Mutating an antibody Fv against a RelE/ParE family toxin

The target was a type II toxin-antitoxin system RelE/ParE family toxin from the Rhizobium/Agrobacterium group: MIVIIKPAARSDILRQVDYYGGIGLRDIGERFLVSVQSSIDVLTTAPLGGSPRYFADEELLGLRSWPVKSFEAFRIYYIPQDDRLIVVRVLHGRRDVEGIFDEDPDADH

The starting Fv, numbered sequentially along each chain, was: VH: EVQLVESGGGLVKPGGSLRLSCAASGFTFSNHHMNWVRQAPGKGLEWVGRIGTKYSGNPTDYAAPVKGRFTISRDDSKNTLYLQMNSLKSEDTAVYYCTTFPSALIDDNDSDYWGQGTLVTVSS VL: QSVLTQPPSVSGAPGQRVTISCTGSSSNIGGGRRVYWYQQLPGTAPKLIIYGKGKRASGVPDRFSASKSGPSASLAITGLQAEDEADYYCQSRPGSPRGPAVFGTGTKVTVL

The predicted pose of the binder on its target:
Amino acid sequence: MIVIIKPAARSDILRQVDYYGGIGLRDIGERFLVSVQSSIDVLTTAPLGGSPRYFADEELLGLRSWPVKSFEAFRIYYIPQDDRLIVVRVLHGRRDVEGIFDEDPDADH
Amino acid sequence: EVQLVESGGGLVKPGGSLRLSCAASGFTFSNHHMNWVRQAPGKGLEWVGRIGTKYSGNPTDYAAPVKGRFTISRDDSKNTLYLQMNSLKSEDTAVYYCTTFPSALIDDNDSDYWGQGTLVTVSS
Amino acid sequence: QSVLTQPPSVSGAPGQRVTISCTGSSSNIGGGRRVYWYQQLPGTAPKLIIYGKGKRASGVPDRFSASKSGPSASLAITGLQAEDEADYYCQSRPGSPRGPAVFGTGTKVTVL
Repeated sequence: MIVIIKPAARSDILRQVDYYGGIGLRDIGERFLVSVQSSIDVLTTAPLGGSPRYFADEELLGLRSWPVKSFEAFRIYYIPQDDRLIVVRVLHGRRDVEGIFDEDPDADH
Repeated sequence: EVQLVESGGGLVKPGGSLRLSCAASGFTFSNHHMNWVRQAPGKGLEWVGRIGTKYSGNPTDYAAPVKGRFTISRDDSKNTLYLQMNSLKSEDTAVYYCTTFPSALIDDNDSDYWGQGTLVTVSS
Repeated sequence: QSVLTQPPSVSGAPGQRVTISCTGSSSNIGGGRRVYWYQQLPGTAPKLIIYGKGKRASGVPDRFSASKSGPSASLAITGLQAEDEADYYCQSRPGSPRGPAVFGTGTKVTVL
């Protein structure tokens, strides 16, 4: 299964790693990156394991969320396909996630 | 090359049934939500219905005029989309297209795909 | 099911600008639904020209653009050319992962 990390998800991950580095927690930032990768690896073997999520745009039909291992306040938002796993966003679970997806379902900022 | 080829159209009497097929090639059919769109001769486009991917649970949605009479299905192993039409009425007379709608989120390709259509004529 | 109303026809001379309106409701276009635009040349299947947040489909010239405000959307064609003579349809996408996509009534563009 091929993993496609959308630009907005890449930015989400890097922003969080940079946040940890900027407050003197570079080792935690490295663990966050490893945990995101490990969580994605689990999803490639069990793509229907995440919780279904429903937002306004039909293009998000099939969207699921999965917690980041060891950083469970963060969730990976993804769409499984036959030959690929599309990682759309990686967001803190209590951010205005509904606003983020409802305003711009492309979410590739 | 991407192709969508509709078949199974023809002349049928009111109250009759017909099954349309749409054969897909040149892309990963199982990754796409699929749609049926119809166009009565000399008229505009009308969305008929959609079936989602197996990863979304194959949900179906229908336009109000056909709900309860039409059933959309798919066979991903045969790359084929189906439309079962029951209790046909004269207002169902149209060219029927199978199509994908583009999705920048799912597909790196910003093109839609359409078949050439198959004519269904409902007349006594 | 909702109706998206378009003018039956618009016309312009070569090189001019034409606009095509597409009017829905606050629960449709005004509810934040995306609006796609299709071109249908005589005797052919429709082809997408505008999708997403107003992005032009592959091969569509930059003289095509779209906008949306409240319950209405608009397609603009500048530098009108003879090959632009076609039927044009707006389409609202579903406001949820389930639900109908709705085509507008269609507009014939005539190049004078």

All structures and outcomes here were computed, and none was checked by experiment.

The first candidate combined VH S56V/I106L with VL G95S. Relative to the starting sequence, these mutations made the Fv a much poorer predicted binder. VH S56 had rested against target L61, VH I106 had packed against target Q81, and VL G95 had only grazed target A56. The mutant could not be placed reliably, so no new contacts were available to explain why such modest changes cost so much.

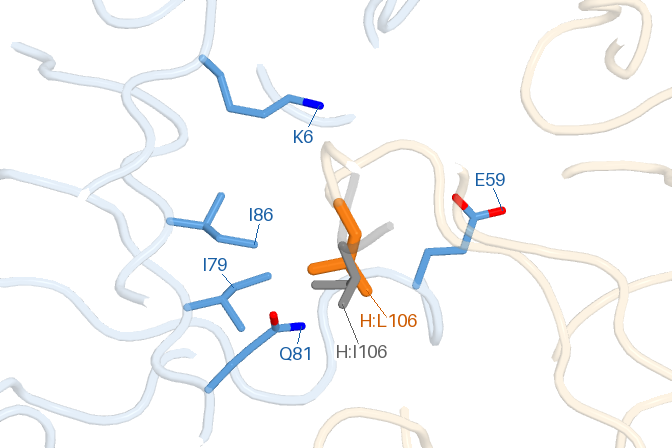
VH I106L near target K6, E59, I79, Q81 and I86, with the old side chain gray, the new one orange and target residues blue. These views use one predicted model apiece and draw its polar contacts as dashes; the text counts only contacts that most of the models share.

Binding was next evaluated for VH N31L with VL P97L, which hurt predicted binding badly. VH N31 had hydrogen-bonded to target D83 and the backbone of D82, while VL P97 had lain against target Y54, F55 and L61. No dependable pose emerged. A leucine side chain cannot make hydrogen bonds, and removing a proline may loosen CDR-L3, so either mutation could have been responsible.

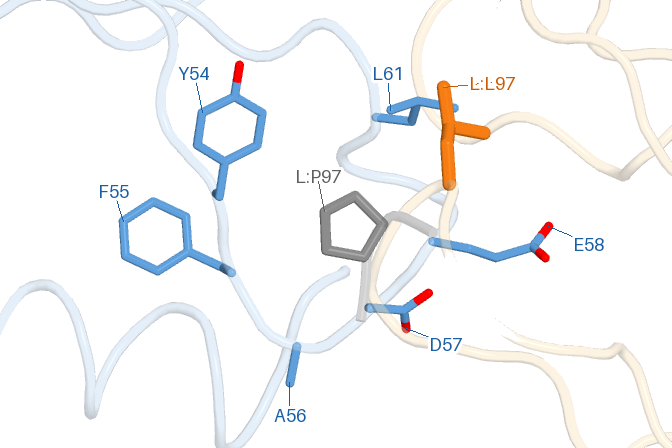
VL P97L, laid onto the parent pose, near target Y54, F55 and L61.

When VH A104W and VL R34K/R98L were applied, predicted binding fell steeply. The backbone of VH A104 had hydrogen-bonded to target K6, VL R34 had formed a salt bridge with target D57, and VL R98 had brushed target L61. The new arrangement was uncertain. Tryptophan may have crowded CDR-H3, and lysine, although still positive, lacks arginine's broad hydrogen-bonding head.

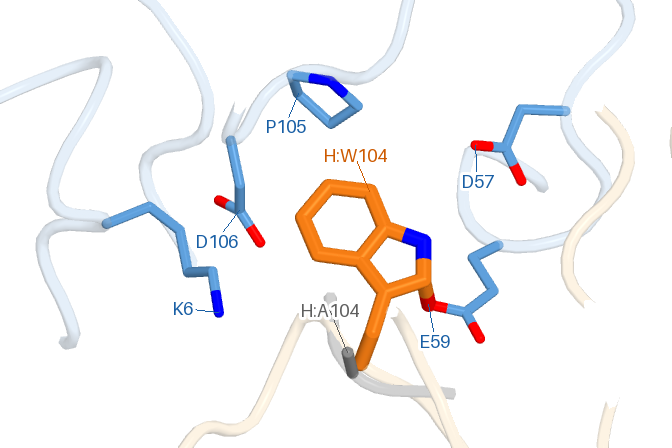
VH A104W near target K6, D57, E59, P105 and D106.

Compared with the parent sequence, still the original Fv, VH S56M with VL R34F gave a poorer predicted binder. The pose shifted, with VH M56 lying against target L61 and G62, and VL F34 against target A56, D57 and D102. VH H33 gained a hydrogen bond to target E58, and VH N31 traded its bond to target D83 for one to Q81. The added packing probably did not repay the loss of the VL R34 salt bridge in such acidic surroundings.

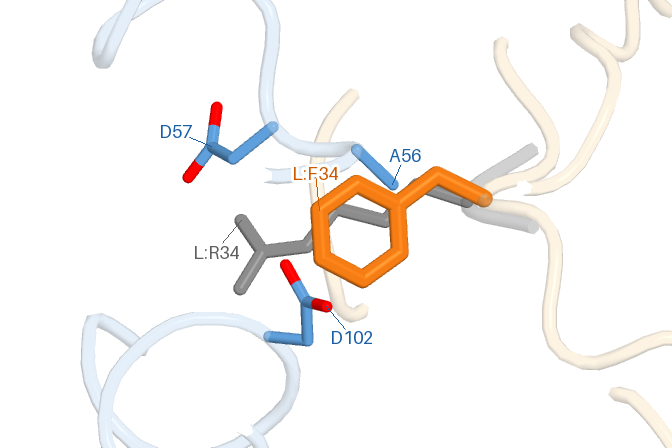
VL R34F near target A56, D57 and D102, with the parent laid onto the new pose.

The next candidate carried VH S56A/I106V with VL R93Y, which helped predicted binding. VL R93 had formed a salt bridge with target E58; the tyrosine hydrogen-bonded to that residue instead and packed along target A56, D57 and E58. VH V106 lay against target I79, where the isoleucine had met Q81, and VH A56 left target L61 to skim G62. Hydrogen bonds also appeared from VH N31, H33 and N35 to target Q81, the L61 backbone and E58, respectively. This suggested a closer overall fit, though no single mutation could be credited. All three were carried forward as the new parent sequence.

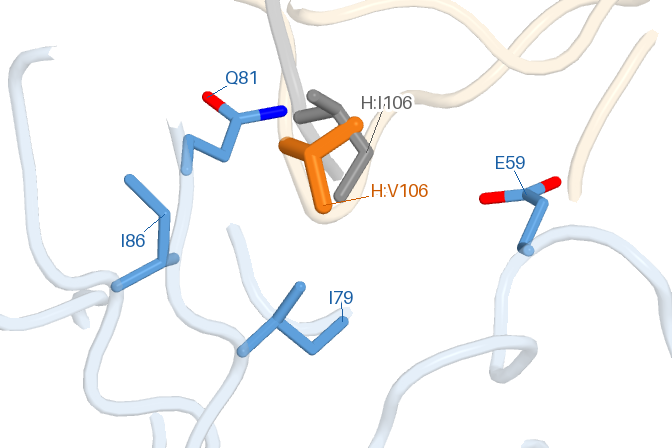
VH I106V near target E59, I79, Q81 and I86.

With VH N31D/V106G added to that parent, predicted binding dropped sharply. VH N31 had been hydrogen-bonded along target Q81, D82 and D83, and VH V106 had covered target I79. The mutant had no trustworthy pose. Aspartate would put a negative charge beside two target carboxylates, and glycine would remove a hydrophobic contact, so both were plausible liabilities.

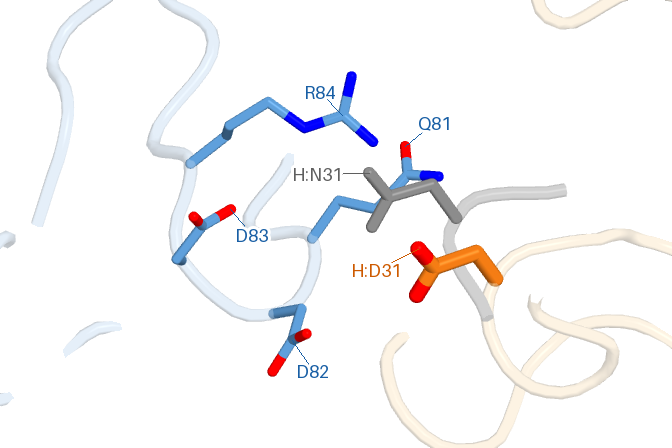
VH N31D near target Q81, D82, D83 and R84.

Relative to the parent sequence, VH H33K with VL R33Y made the Fv a far weaker predicted binder. VH H33 had packed against target E58 and L61 and hydrogen-bonded to the L61 backbone, while VL R33 had formed a salt bridge with target E98. The complex could not be modelled with confidence. Lysine may have been a poor substitute for the compact ring despite the nearby acid, and tyrosine could not preserve the ion pair.

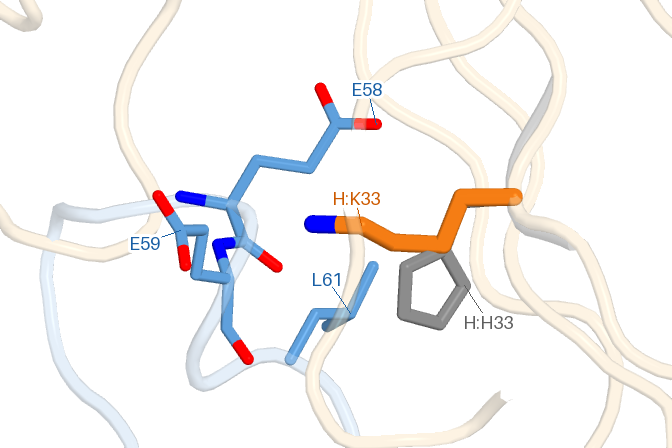
VH H33K, laid onto the parent pose, near target E58, E59 and L61.

Binding was then computed for VH N31S/N35D/D107G, which weakened it. VH S31 scarcely reached target Q81 and D82, VH D35 lost the asparagine's hydrogen bond to target E58, and VH G107 gave up a salt bridge with target R84. VL Y93 also lost its hydrogen bond to target E58, while VL Y36 switched from target E59 to E58. Each mutation removed a polar interaction, so the penalty may have been shared.

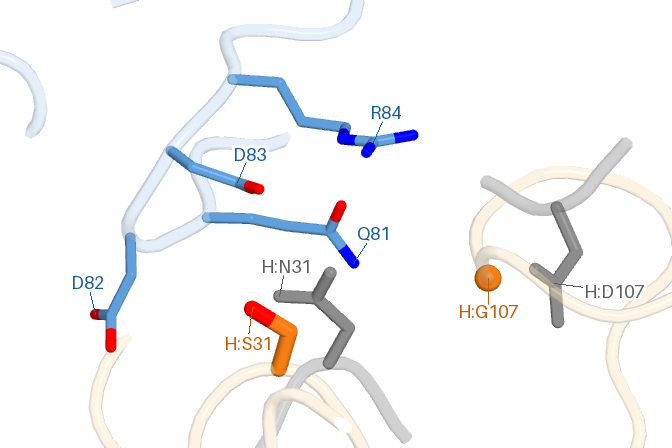
VH N31S/D107G near target Q81, D82, D83 and R84.

When VH P102I and VL P94D were introduced, predicted binding went up. VH P102 had hardly met target E59, whereas isoleucine packed against it. VL position 94 remained at the fringe, beside target A56. VH V106 gained contact with target Q81, but the salt bridge from VH K54 to target D82 was lost, as were the packing of VH F101 and the hydrogen bond of VL Y93 at target E58. These contacts only partly explained the gain; replacing the prolines may also have let the loops settle differently. Both mutations entered the parent sequence.

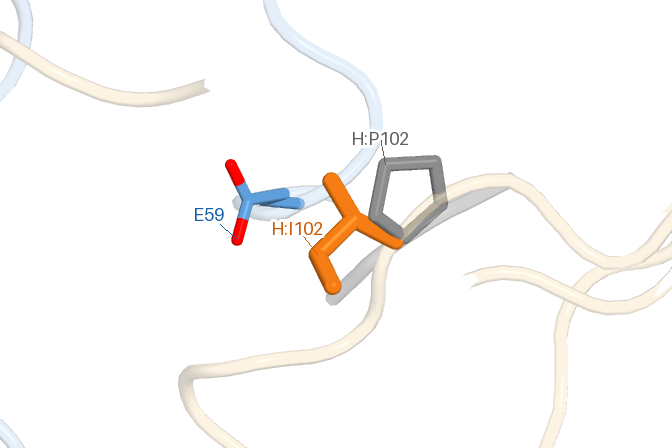
VH P102I beside target E59.

Against that parent, VH G52L/S103Y made the Fv a better predicted binder. VH G52 had only grazed target L61, and leucine now packed against it. VH S103 had made glancing contact with target E59, whereas tyrosine hydrogen-bonded to the target L61 backbone. The pose shifted: VH R50 moved from target E58 to L61, VH H33 and N35 lost contacts with target E58, and VH Y55 reached target L48. Enclosing the target leucine while satisfying its backbone probably outweighed the losses, and the pair was kept.

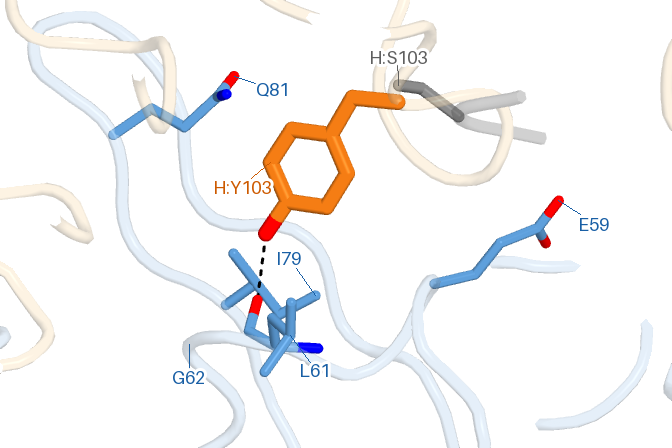
VH S103Y near target E59, L61, G62, I79 and Q81.

The following candidate, VL R33S/Y93N, hurt predicted binding severely. Locally little changed, since VL N93 still packed against target E58, and VL S33 skimmed target A56 where the arginine had lightly touched A56, D57 and D102. Elsewhere, VL R34 lost its salt bridge with target E58, and VH S30 and Y55 lost hydrogen bonds to target D82. The direct contacts did not account for so large a drop, and the bigger side chains may have helped position the rest of the interface.

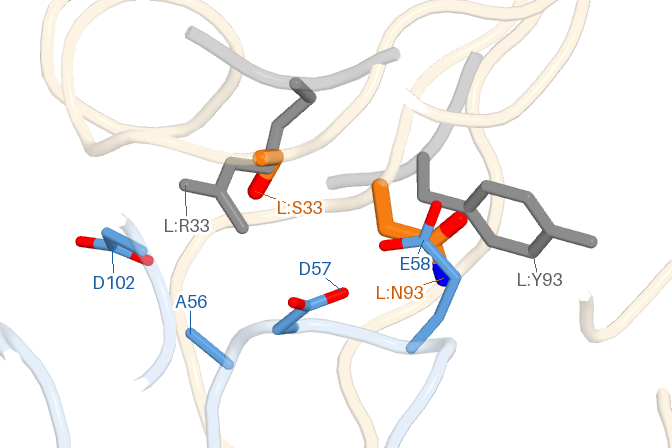
VL R33S/Y93N near target A56, D57, E58 and D102.

When VH L105N and VL R34T/Y36F were applied, predicted binding went far down. VH L105 had packed against target E59 and V88, with its backbone hydrogen-bonded to target K6. VL R34 had formed salt bridges with target D57, E58, E59 and D106, and VL Y36 had hydrogen-bonded to target E58. No reliable pose was found, but losing a hydrophobic side chain, a positive charge and a hydroxyl together offered a likely explanation.

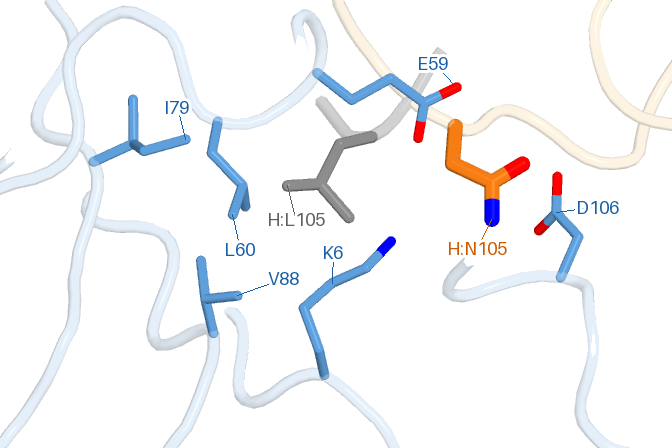
VH L105N, laid onto the parent pose, near target K6, E59, L60, I79 and V88.

Relative to the parent sequence, VH N31D/L105M produced a much poorer predicted binder. VH N31 had held target Q81 and D82, and VH L105 had engaged target K6, E59 and V88, but neither replacement kept a consistent contact. VH R50 lost its packing against target L61, VL R34 lost its salt bridge with target E58, and the Fv appeared to move to another part of the toxin. Both candidates containing VH N31D fared badly, consistent with repulsion from target D82 and D83, although that mutation was never tested alone.

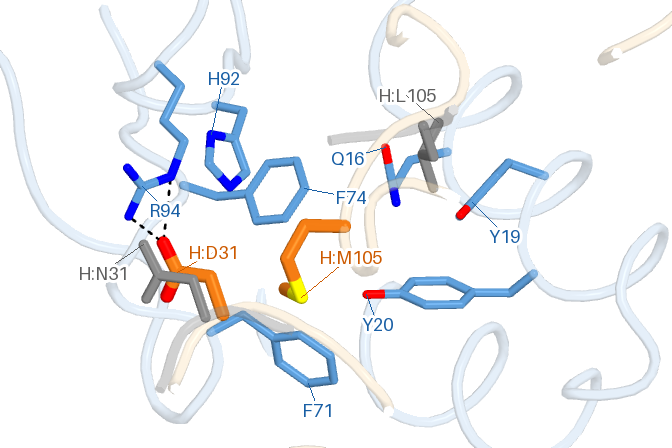
VH N31D/L105M, with the parent laid onto the new pose and target Q16, Y19, Y20, F71, F74, H92 and R94 drawn.

Binding was also evaluated for VH A104G with VL Y36I, which was predicted to weaken it greatly. VH A104 had only brushed target E59, while VL Y36 had both packed against and hydrogen-bonded to target E58. The mutant's placement was uncertain. Isoleucine, like the earlier phenylalanine, lacked the hydroxyl for that bond, and glycine may have made CDR-H3 too mobile.

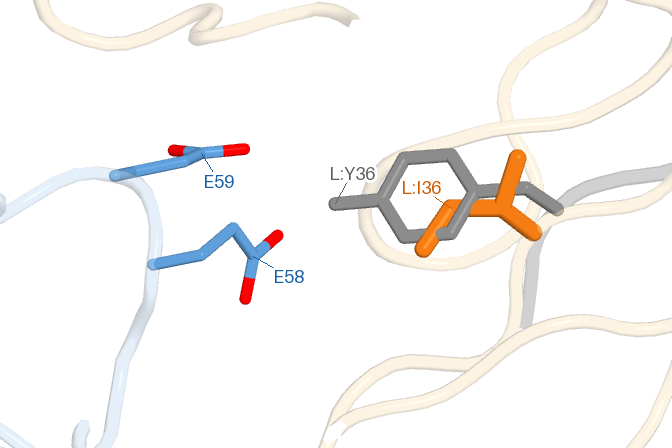
VL Y36I near target E58 and E59.

The best design therefore carried VH G52L/S56A/P102I/S103Y/I106V and VL R93Y/P94D. It was predicted to bind far better than the starting Fv, with a confidently modelled interface. Its sequence was: VH: EVQLVESGGGLVKPGGSLRLSCAASGFTFSNHHMNWVRQAPGKGLEWVGRILTKYAGNPTDYAAPVKGRFTISRDDSKNTLYLQMNSLKSEDTAVYYCTTFIYALVDDNDSDYWGQGTLVTVSS VL: QSVLTQPPSVSGAPGQRVTISCTGSSSNIGGGRRVYWYQQLPGTAPKLIIYGKGKRASGVPDRFSASKSGPSASLAITGLQAEDEADYYCQSYDGSPRGPAVFGTGTKVTVL

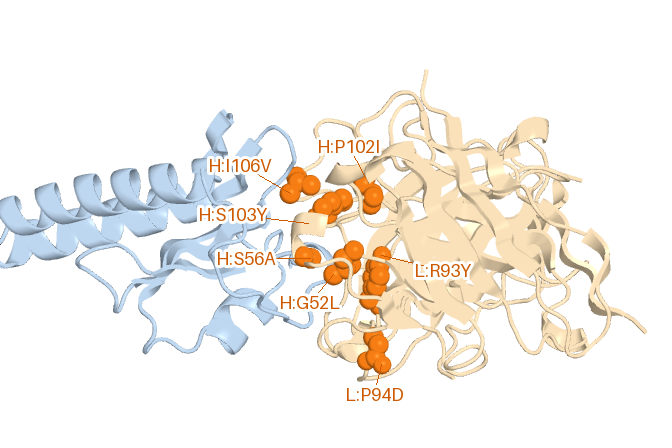
The whole final complex, with the target pale blue, the Fv pale orange and side chains that differ from the start as orange spheres.

Overall, the predictions favored hydrogen-bonding and positive partners for the target's acidic loops, with hydrophobic packing between them. Target Q81 and D82 were held by VH S30, a neutral amide at VH N31, VH K54 and VH Y55. The target's D57 to E59 stretch suited arginine at VL 34 and tyrosines at VL 36 and 93, with VL P97 covering nearby target Y54 and F55. Target L61 was best enclosed by VH H33, R50 and L52, with VH H33 and Y103 bonding to its backbone. In CDR-H3, the favored aliphatic side chains were VH I102 near target E59, VH L105 against target V88, and VH V106 against target I79 and I86.

The predictions disfavored candidates that replaced VH N31 or H33, removed VL R34 or the VL Y36 hydroxyl, enlarged VH 56, altered VH L105, or put glycine into CDR-H3. Because every candidate changed several residues, each of these preferences was inferred from combinations.